The target is a PilZ domain-containing protein from Pseudoduganella: MPEPISDQRRAHVRRLLKVEASLSDNASPHVWRAQLIDIARMGVGFVTSEVLPEEGHFVLDFRFPDSDIHDKVEIVIVYRRAIGTEGRYHYGARIHAMTQDCVDRIVEYVTRAEPHNGQLR

The starting binder is a nanobody, numbered sequentially along its chain: QVQLQESGGGLVQAGGSLRLSCAASGSISRLSSMTWYRQAPGKQREWVATMAFGYPPSYASSVEGRFTLSRDNAKNTVYLQMNSLKPEDTAVYYCNLWLNLKSYWGQGTQVTVSS

Backbone model:
Amino acid sequence: MPEPISDQRRAHVRRLLKVEASLSDNASPHVWRAQLIDIARMGVGFVTSEVLPEEGHFVLDFRFPDSDIHDKVEIVIVYRRAIGTEGRYHYGARIHAMTQDCVDRIVEYVTRAEPHNGQLR
Amino acid sequence: QVQLQESGGGLVQAGGSLRLSCAASGSISRLSSMTWYRQAPGKQREWVATMAFGYPPSYASSVEGRFTLSRDNAKNTVYLQMNSLKPEDTAVYYCNLWLNLKSYWGQGTQVTVSS
């Protein structure tokens, strides 16, 4: 059976991506550490215990699993939620700029189907 | 290699309007973004708004609904329309272009909002 495809959801398909990442502000040499948890063509989710603003513009630097390529994307934080009791936060961010090669790697990553044991039809 | 020039700042009374311009000397690709920051005396620089191709503009909550980004691609220029200005909007406004993994800054333009 073909994969379900919504009219406008292709560009927003999200996939888990658990990798270390760093964030930097274009205006400052400060670097924050984070872990990605998911990625889509137009956005990322990540967690960190470091203090970030609830909104802001950052450069995110990460590598896909088994890659030696550092992908750098500009993001704007649009969501923050505390998790647990010890200053950890889950962030949602929109991707605003990246190289075409990075676009291609993200799209390739998120458009591969989730692994399934056998096909249902 | 890319130069940015801000303009349009000035003195205005609270409730007034100004339009800032950020003109780039080189071509701006569809993968670049242009961002406004501002810095008030004694404060850290803060993000104001970001324009990128293929995406609606994003705004800081303190300016959303009052500030509007637009772009003239023929002139390689991004505009920041600032309406309903408040004294707390007083700052030097900087534009920033991120292109090909490099960050370019303008020199800044002063906006002063008197109460």

Every structure and every effect on binding here comes from a computational prediction, and none has been measured.

How would you characterise the impact of W98F on the bound state, given that W98, in the binder's CDR3, rests against target residues V73, E74 and A97? The predicted bound state is essentially unaltered, so the starting design remains the incumbent, the best design so far. The smaller ring keeps target E74 and trades V73 and A97 for N26 and V59, which may be a roughly even exchange.

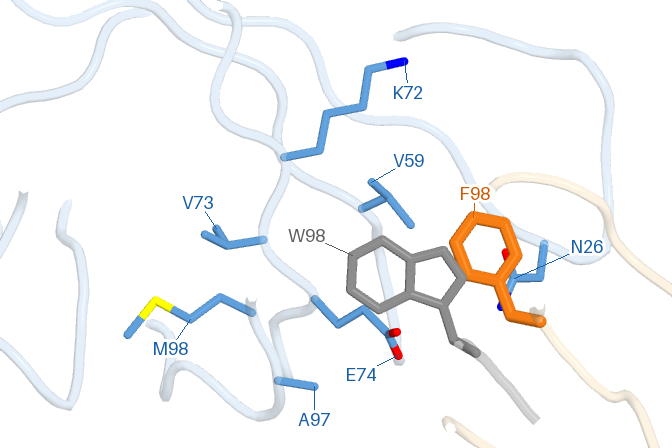
W98F beside target N26, V59, V73, E74 and A97, with the old side chain gray, the new one orange and target residues blue. The close-ups each come from a single predicted structure, whose polar contacts are dashed; only those that persist from model to model count as bonds in the text.

Would the S33N variant, which replaces a CDR1 serine hydrogen-bonded to target E74, outcompete the incumbent? No, it is predicted to lose by a wide margin. The variant cannot be placed reliably on the target, so there are no new contacts to read. One possibility is that asparagine is too large for the space the serine occupies.

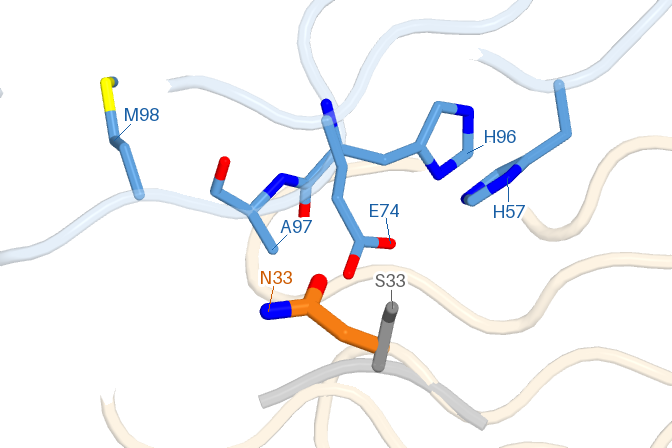
S33N laid onto the earlier design's pose, near target H57, E74, H96, A97 and M98.

Can I make A52S, where the CDR2 alanine lies against target H96, without worrying about losing binding? Yes, predicted binding improves greatly, and this variant becomes the incumbent. Serine keeps the packing and adds a hydrogen bond to H96. Binder L31 also gains a backbone-to-backbone hydrogen bond with target M98 and a contact with V103. The hydroxyl probably gives the histidine a polar partner with little added bulk, and may help CDR1 settle alongside.

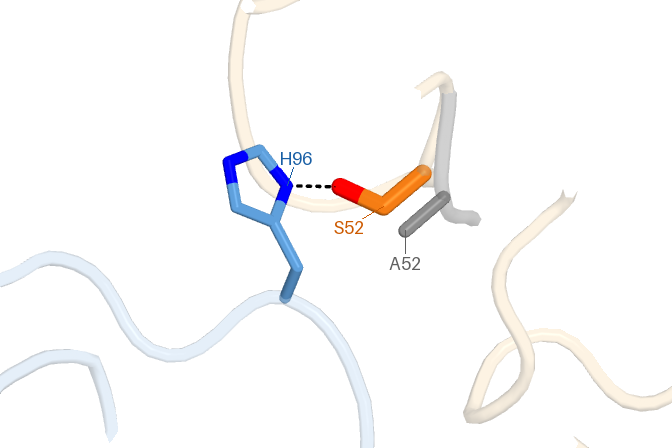
A52S beside target H96.

What is your verdict on S103G, at a CDR3 serine that only grazes target N26: a help, a hindrance or neither? A hindrance to predicted binding, so the serine stays. Glycine makes no lasting target contact, binder T50 loses a hydrogen bond to target H57, and binder A60 comes away from target E55. The serine may matter more for holding the loop's shape than for its own faint contact.

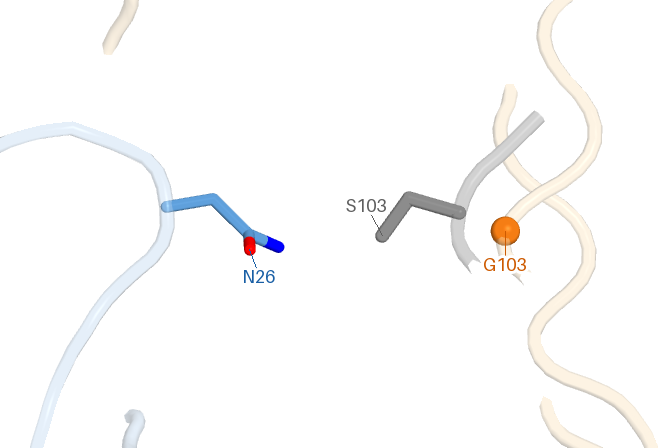
S103G beside target N26.

Plainly, does pairing S33Y with N100Y help or harm, when binder S33 hydrogen-bonds to target E74 and N100, in CDR3, just brushes target T99? It harms predicted binding severely, and neither mutation is kept. No dependable bound arrangement emerges. Crowding at position 33 would fit the asparagine result, but the effects of the two tyrosines cannot be separated.

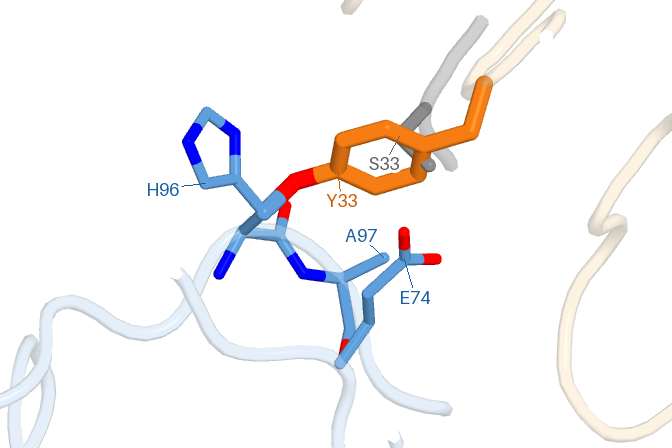
S33Y beside target E74, H96 and A97.

Binder S58, in CDR2, touches target V76 and hydrogen-bonds to H96, while binder S103 skims target N26. How do S58A and S103H together affect the bound state? It is strongly destabilised in the prediction, and the incumbent stands. A58 keeps V76 but loses the hydrogen bond, and H103 both packs against N26 and bonds to it. Elsewhere, binder L31 loses its backbone bond to target M98, and binder T50 its bond to target H57. These losses seem to outweigh the new contact, though neither mutation can be blamed alone.

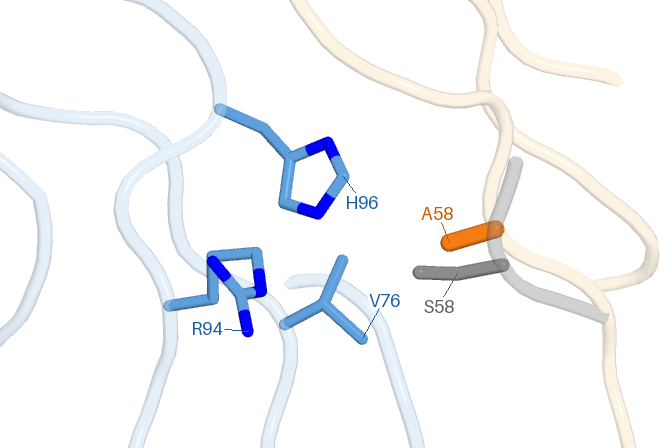
S58A beside target V76, R94 and H96.

Binder Y55, in CDR2, lies against target M42, R94 and H96 and hydrogen-bonds to the M42 backbone. Would the Y55V variant outcompete the incumbent? Yes, it is predicted to, and Y55V joins A52S in the new incumbent. Valine retains R94 and H96 while giving up the M42 contacts. A compact, branched side chain may fit here more easily than a long aromatic one, although the contacts alone do not explain the gain.

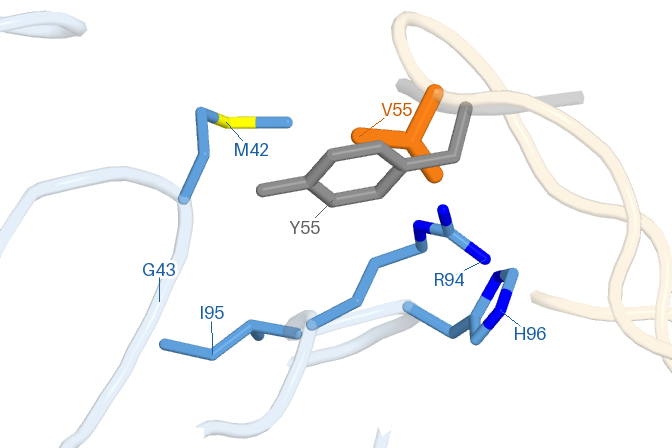
Y55V beside target M42, G43, R94, I95 and H96.

Binder S32, in CDR1, makes only glancing contact with target H96 and A97, and binder P56, in CDR2, rests on target R94. Can I order S32Y with P56Y and expect to keep binding? No, predicted binding drops sharply, and the pair is set aside. The variant has no trustworthy placement on the target. Two large rings may crowd the interface, or losing proline's rigidity may reshape CDR2.

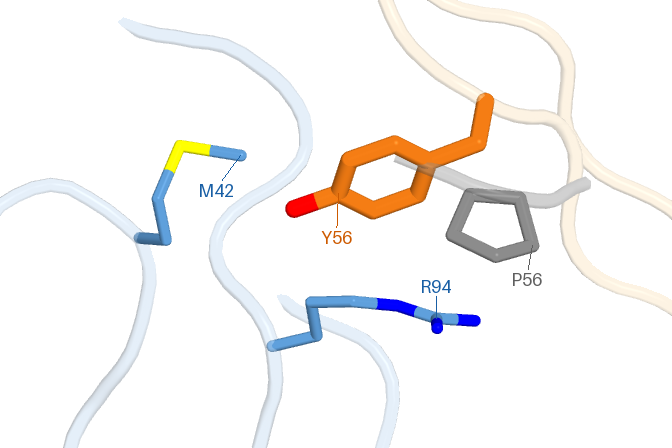
P56Y beside target M42 and R94.

Binder S33 hydrogen-bonds to target E74, and P57, in CDR2, hardly reaches target R94 and H96. Is S33K with P57Q a help, a hindrance or neither? A major hindrance in the prediction, with no convincing complex, so the incumbent is unchanged. Lysine might look like a natural partner for the negatively charged E74, but a salt bridge needs room as well as opposite charges. Its length may be the trouble, though removing the proline could also contribute.

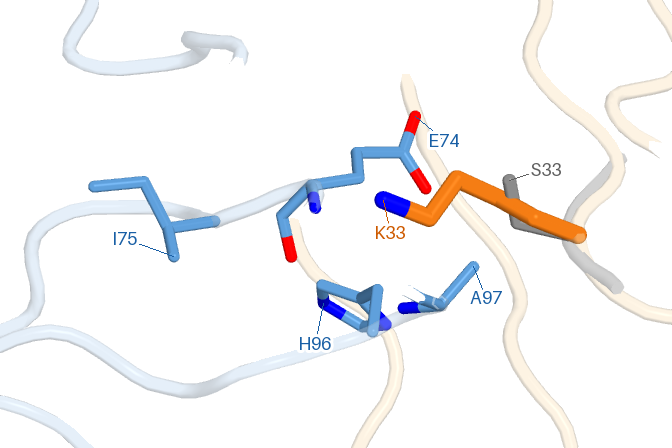
S33K laid onto the earlier design's pose, near target E74, I75, H96 and A97.

Does S33A, which removes the binder hydroxyl that bonds to target E74, help or harm? Neither, really: predicted binding is about the same, and the incumbent keeps its serine. Alanine settles against target H96, while binder L31 picks up target V103 and binder W98 picks up target K72. Set beside the larger replacements, this suggests that small size matters more at position 33 than the hydrogen bond does.

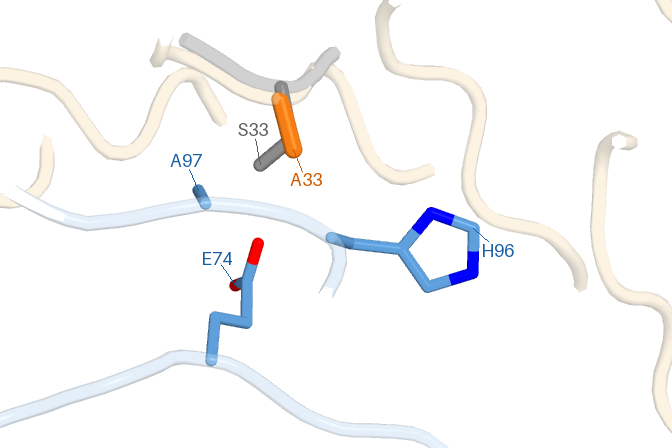
S33A beside target E74, H96 and A97.

What does T50K do to the bound state, given that this CDR2 threonine hydrogen-bonds to target H57 and sits against H96? The modelled bound state is greatly destabilised, and threonine is retained. No reliable binding geometry is found. A short polar side chain probably suits the space by these two histidines, where a long, charged one would struggle to fit.

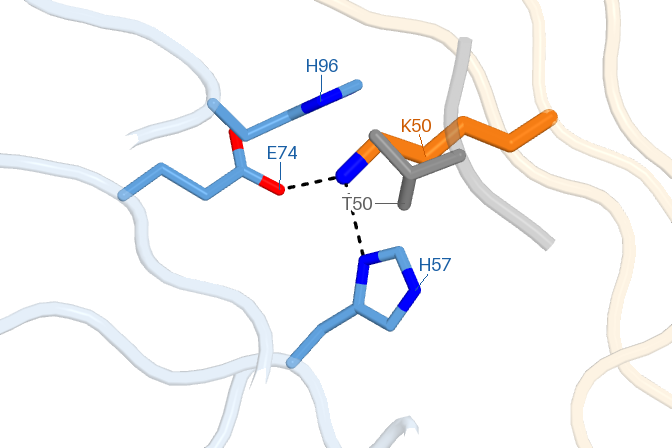
T50K beside target H57, E74 and H96.

Would the I28V variant, which shortens a CDR1 residue with no persistent target contact, outcompete the incumbent? Plausibly not; they look evenly matched in the prediction, and the mutation is not carried forward. Valine also stays clear of the target, although binder L31 gains a contact with target V103. Trimming one carbon away from the interface apparently matters little.

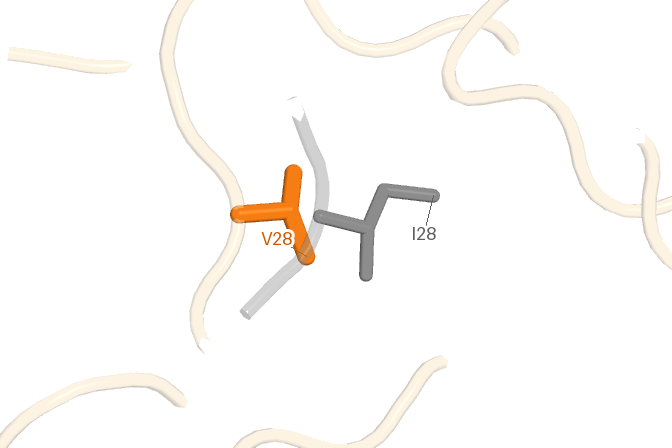
I28V, with no target residue close enough to be drawn.

Can I order S32Y alone, replacing the binder serine that lightly touches target H96 and A97, without worrying about binding? No, binding is expected to drop, so the incumbent stays. Tyrosine finds no stable partner, binder P56 loses target R94, and binder A60 loses target E55. The ring may shift the binder without adding a contact of its own. The drop is smaller than with S32Y and P56Y together, suggesting that P56Y adds to the harm in that pair.

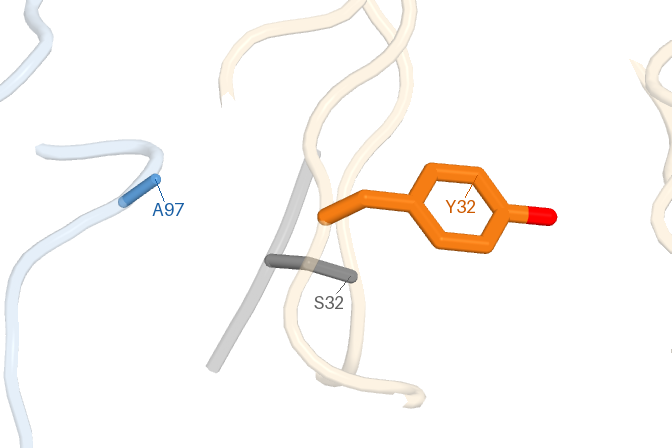
S32Y beside target A97.

Could you give me your verdict on S33N with G54A, where binder S33 bonds to target E74 and G54, in CDR2, just reaches target M42? A large hindrance to computed binding, and both mutations are dropped. The variant has no credible docked position. S33N does similar damage by itself in the starting design, so it is the likely cause, and little can be learned about G54A.

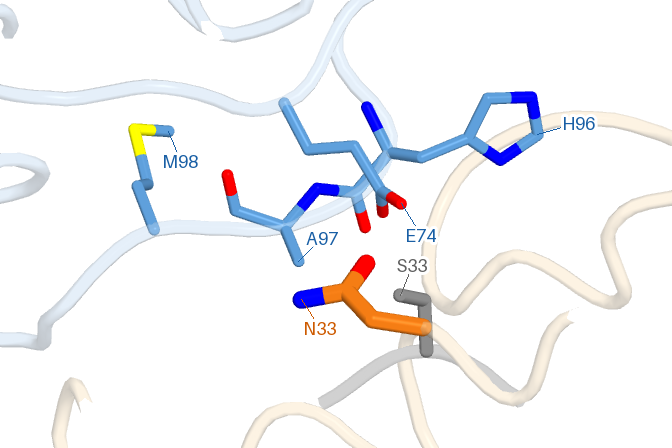
S33N laid onto the earlier design's pose, near target E74, H96, A97 and M98.

Binder G54 grazes target M42, and binder S58 now hydrogen-bonds to target R94 and H96 as well as touching V76. Does G54L with S58A help or harm? It helps predicted binding, and both mutations join A52S and Y55V in the incumbent. L54 lightly brushes target M42, I95, H96, A97 and M98, while A58 keeps only V76. Binder L31 gains target T99 and V103, and binder W98 gains target K72, though binder P56 loses R94. Broader packing may more than repay the lost hydrogen bonds, but neither mutation can take the credit alone. Since S58A is tolerated here, its poor showing with S103H may come from the histidine or from that combination.

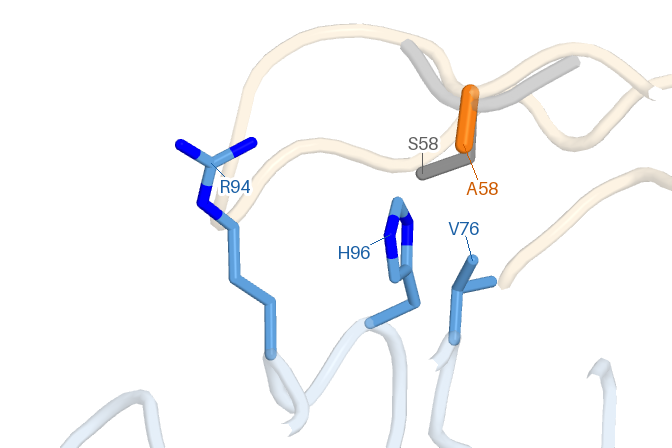
S58A beside target V76, R94 and H96.

Binder T50 bonds to target H57 and touches H96, while binder W98 spreads across target V59, K72, V73, E74 and A97. How would you characterise the impact of T50H with W98N? The predicted bound state is heavily destabilised, and the incumbent holds. H50 lies against target H57, V76 and H96 without the hydrogen bond. N98 bonds to target N26 but keeps only E74 from the old patch, and binder L31 loses its backbone bond to target M98. Lost aromatic coverage at position 98 and added bulk at position 50 are both plausible causes.

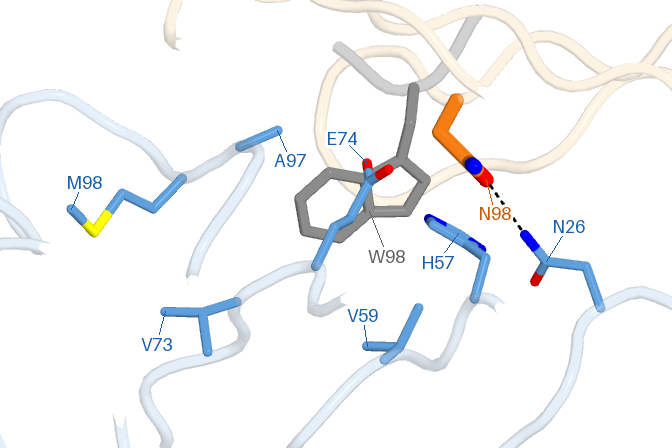
W98N beside target N26, V59, V73, E74 and A97.

Binder W98 covers that same patch, and L101, also in CDR3, leans on target T99. Would a variant with W98F and L101A outcompete the incumbent? Plausibly not; they are predicted to be evenly matched, and neither mutation is adopted. F98 retains target V59, E74 and A97, while A101 only skims K72 and T99. Phenylalanine again seems to cover enough of the patch, and the leucine's contact appears dispensable in this setting.

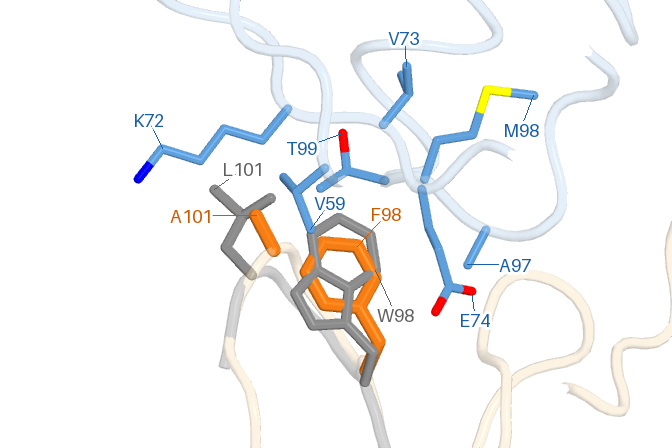
W98F and L101A beside target V59, K72, V73, E74, A97, M98 and T99.

The best design overall carries A52S, G54L, Y55V and S58A, has a confidently modelled interface, and is predicted to bind far better than the starting nanobody: QVQLQESGGGLVQAGGSLRLSCAASGSISRLSSMTWYRQAPGKQREWVATMSFLVPPAYASSVEGRFTLSRDNAKNTVYLQMNSLKPEDTAVYYCNLWLNLKSYWGQGTQVTVSS

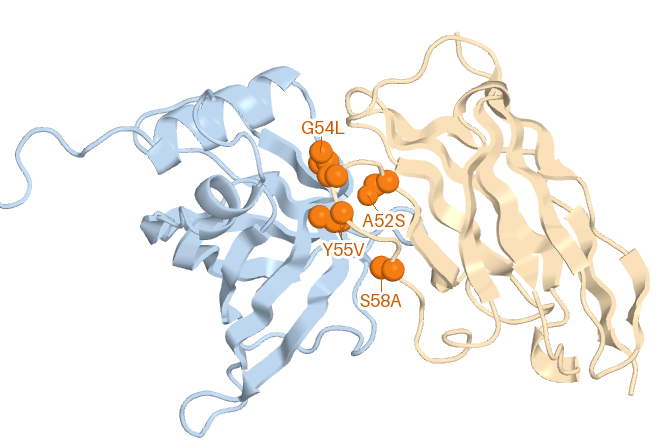
The whole final complex, with the target pale blue, the binder pale orange and the side chains that differ from the start as orange spheres.

The predictions favor a binder that fits closely against the target strands bearing H57, E74, V76 and H96. Short polar side chains suit the two histidines: binder T50 hydrogen-bonds to H57, and binder S52, the source of the largest predicted gain, bonds to both the side chain and the backbone of H96. Binder position 33 does best when small, with serine and alanine about equal. In CDR2, valine is preferred to tyrosine at 55, and leucine at 54 with alanine at 58 is favored as a pair.

Around this centre, the predictions favor an aromatic ring, tryptophan or phenylalanine, at binder position 98 over target V59 and E74. They also favor keeping binder L31 paired with the backbone of target M98 and resting on T99, Q100 and V103. The nanobody's framework completes the modelled interface, with Y37 and R45 on target A27, W47 on target H57 and V76, S61 bonded to target E55, and W105 on target N26. No variant tests replacements for these framework residues or for L31.

The changes to avoid, on these predictions, are side chains larger than serine at binder position 33, tyrosine at 32, lysine at 50 and glycine at 103. The binder mutations T50H, P56Y, P57Q, W98N, N100Y and S103H also call for caution, though each appears only in a pair. Close fit seems to count for more than extra hydrogen bonds, so a new polar group is most promising where it adds little bulk and preserves the packing already there.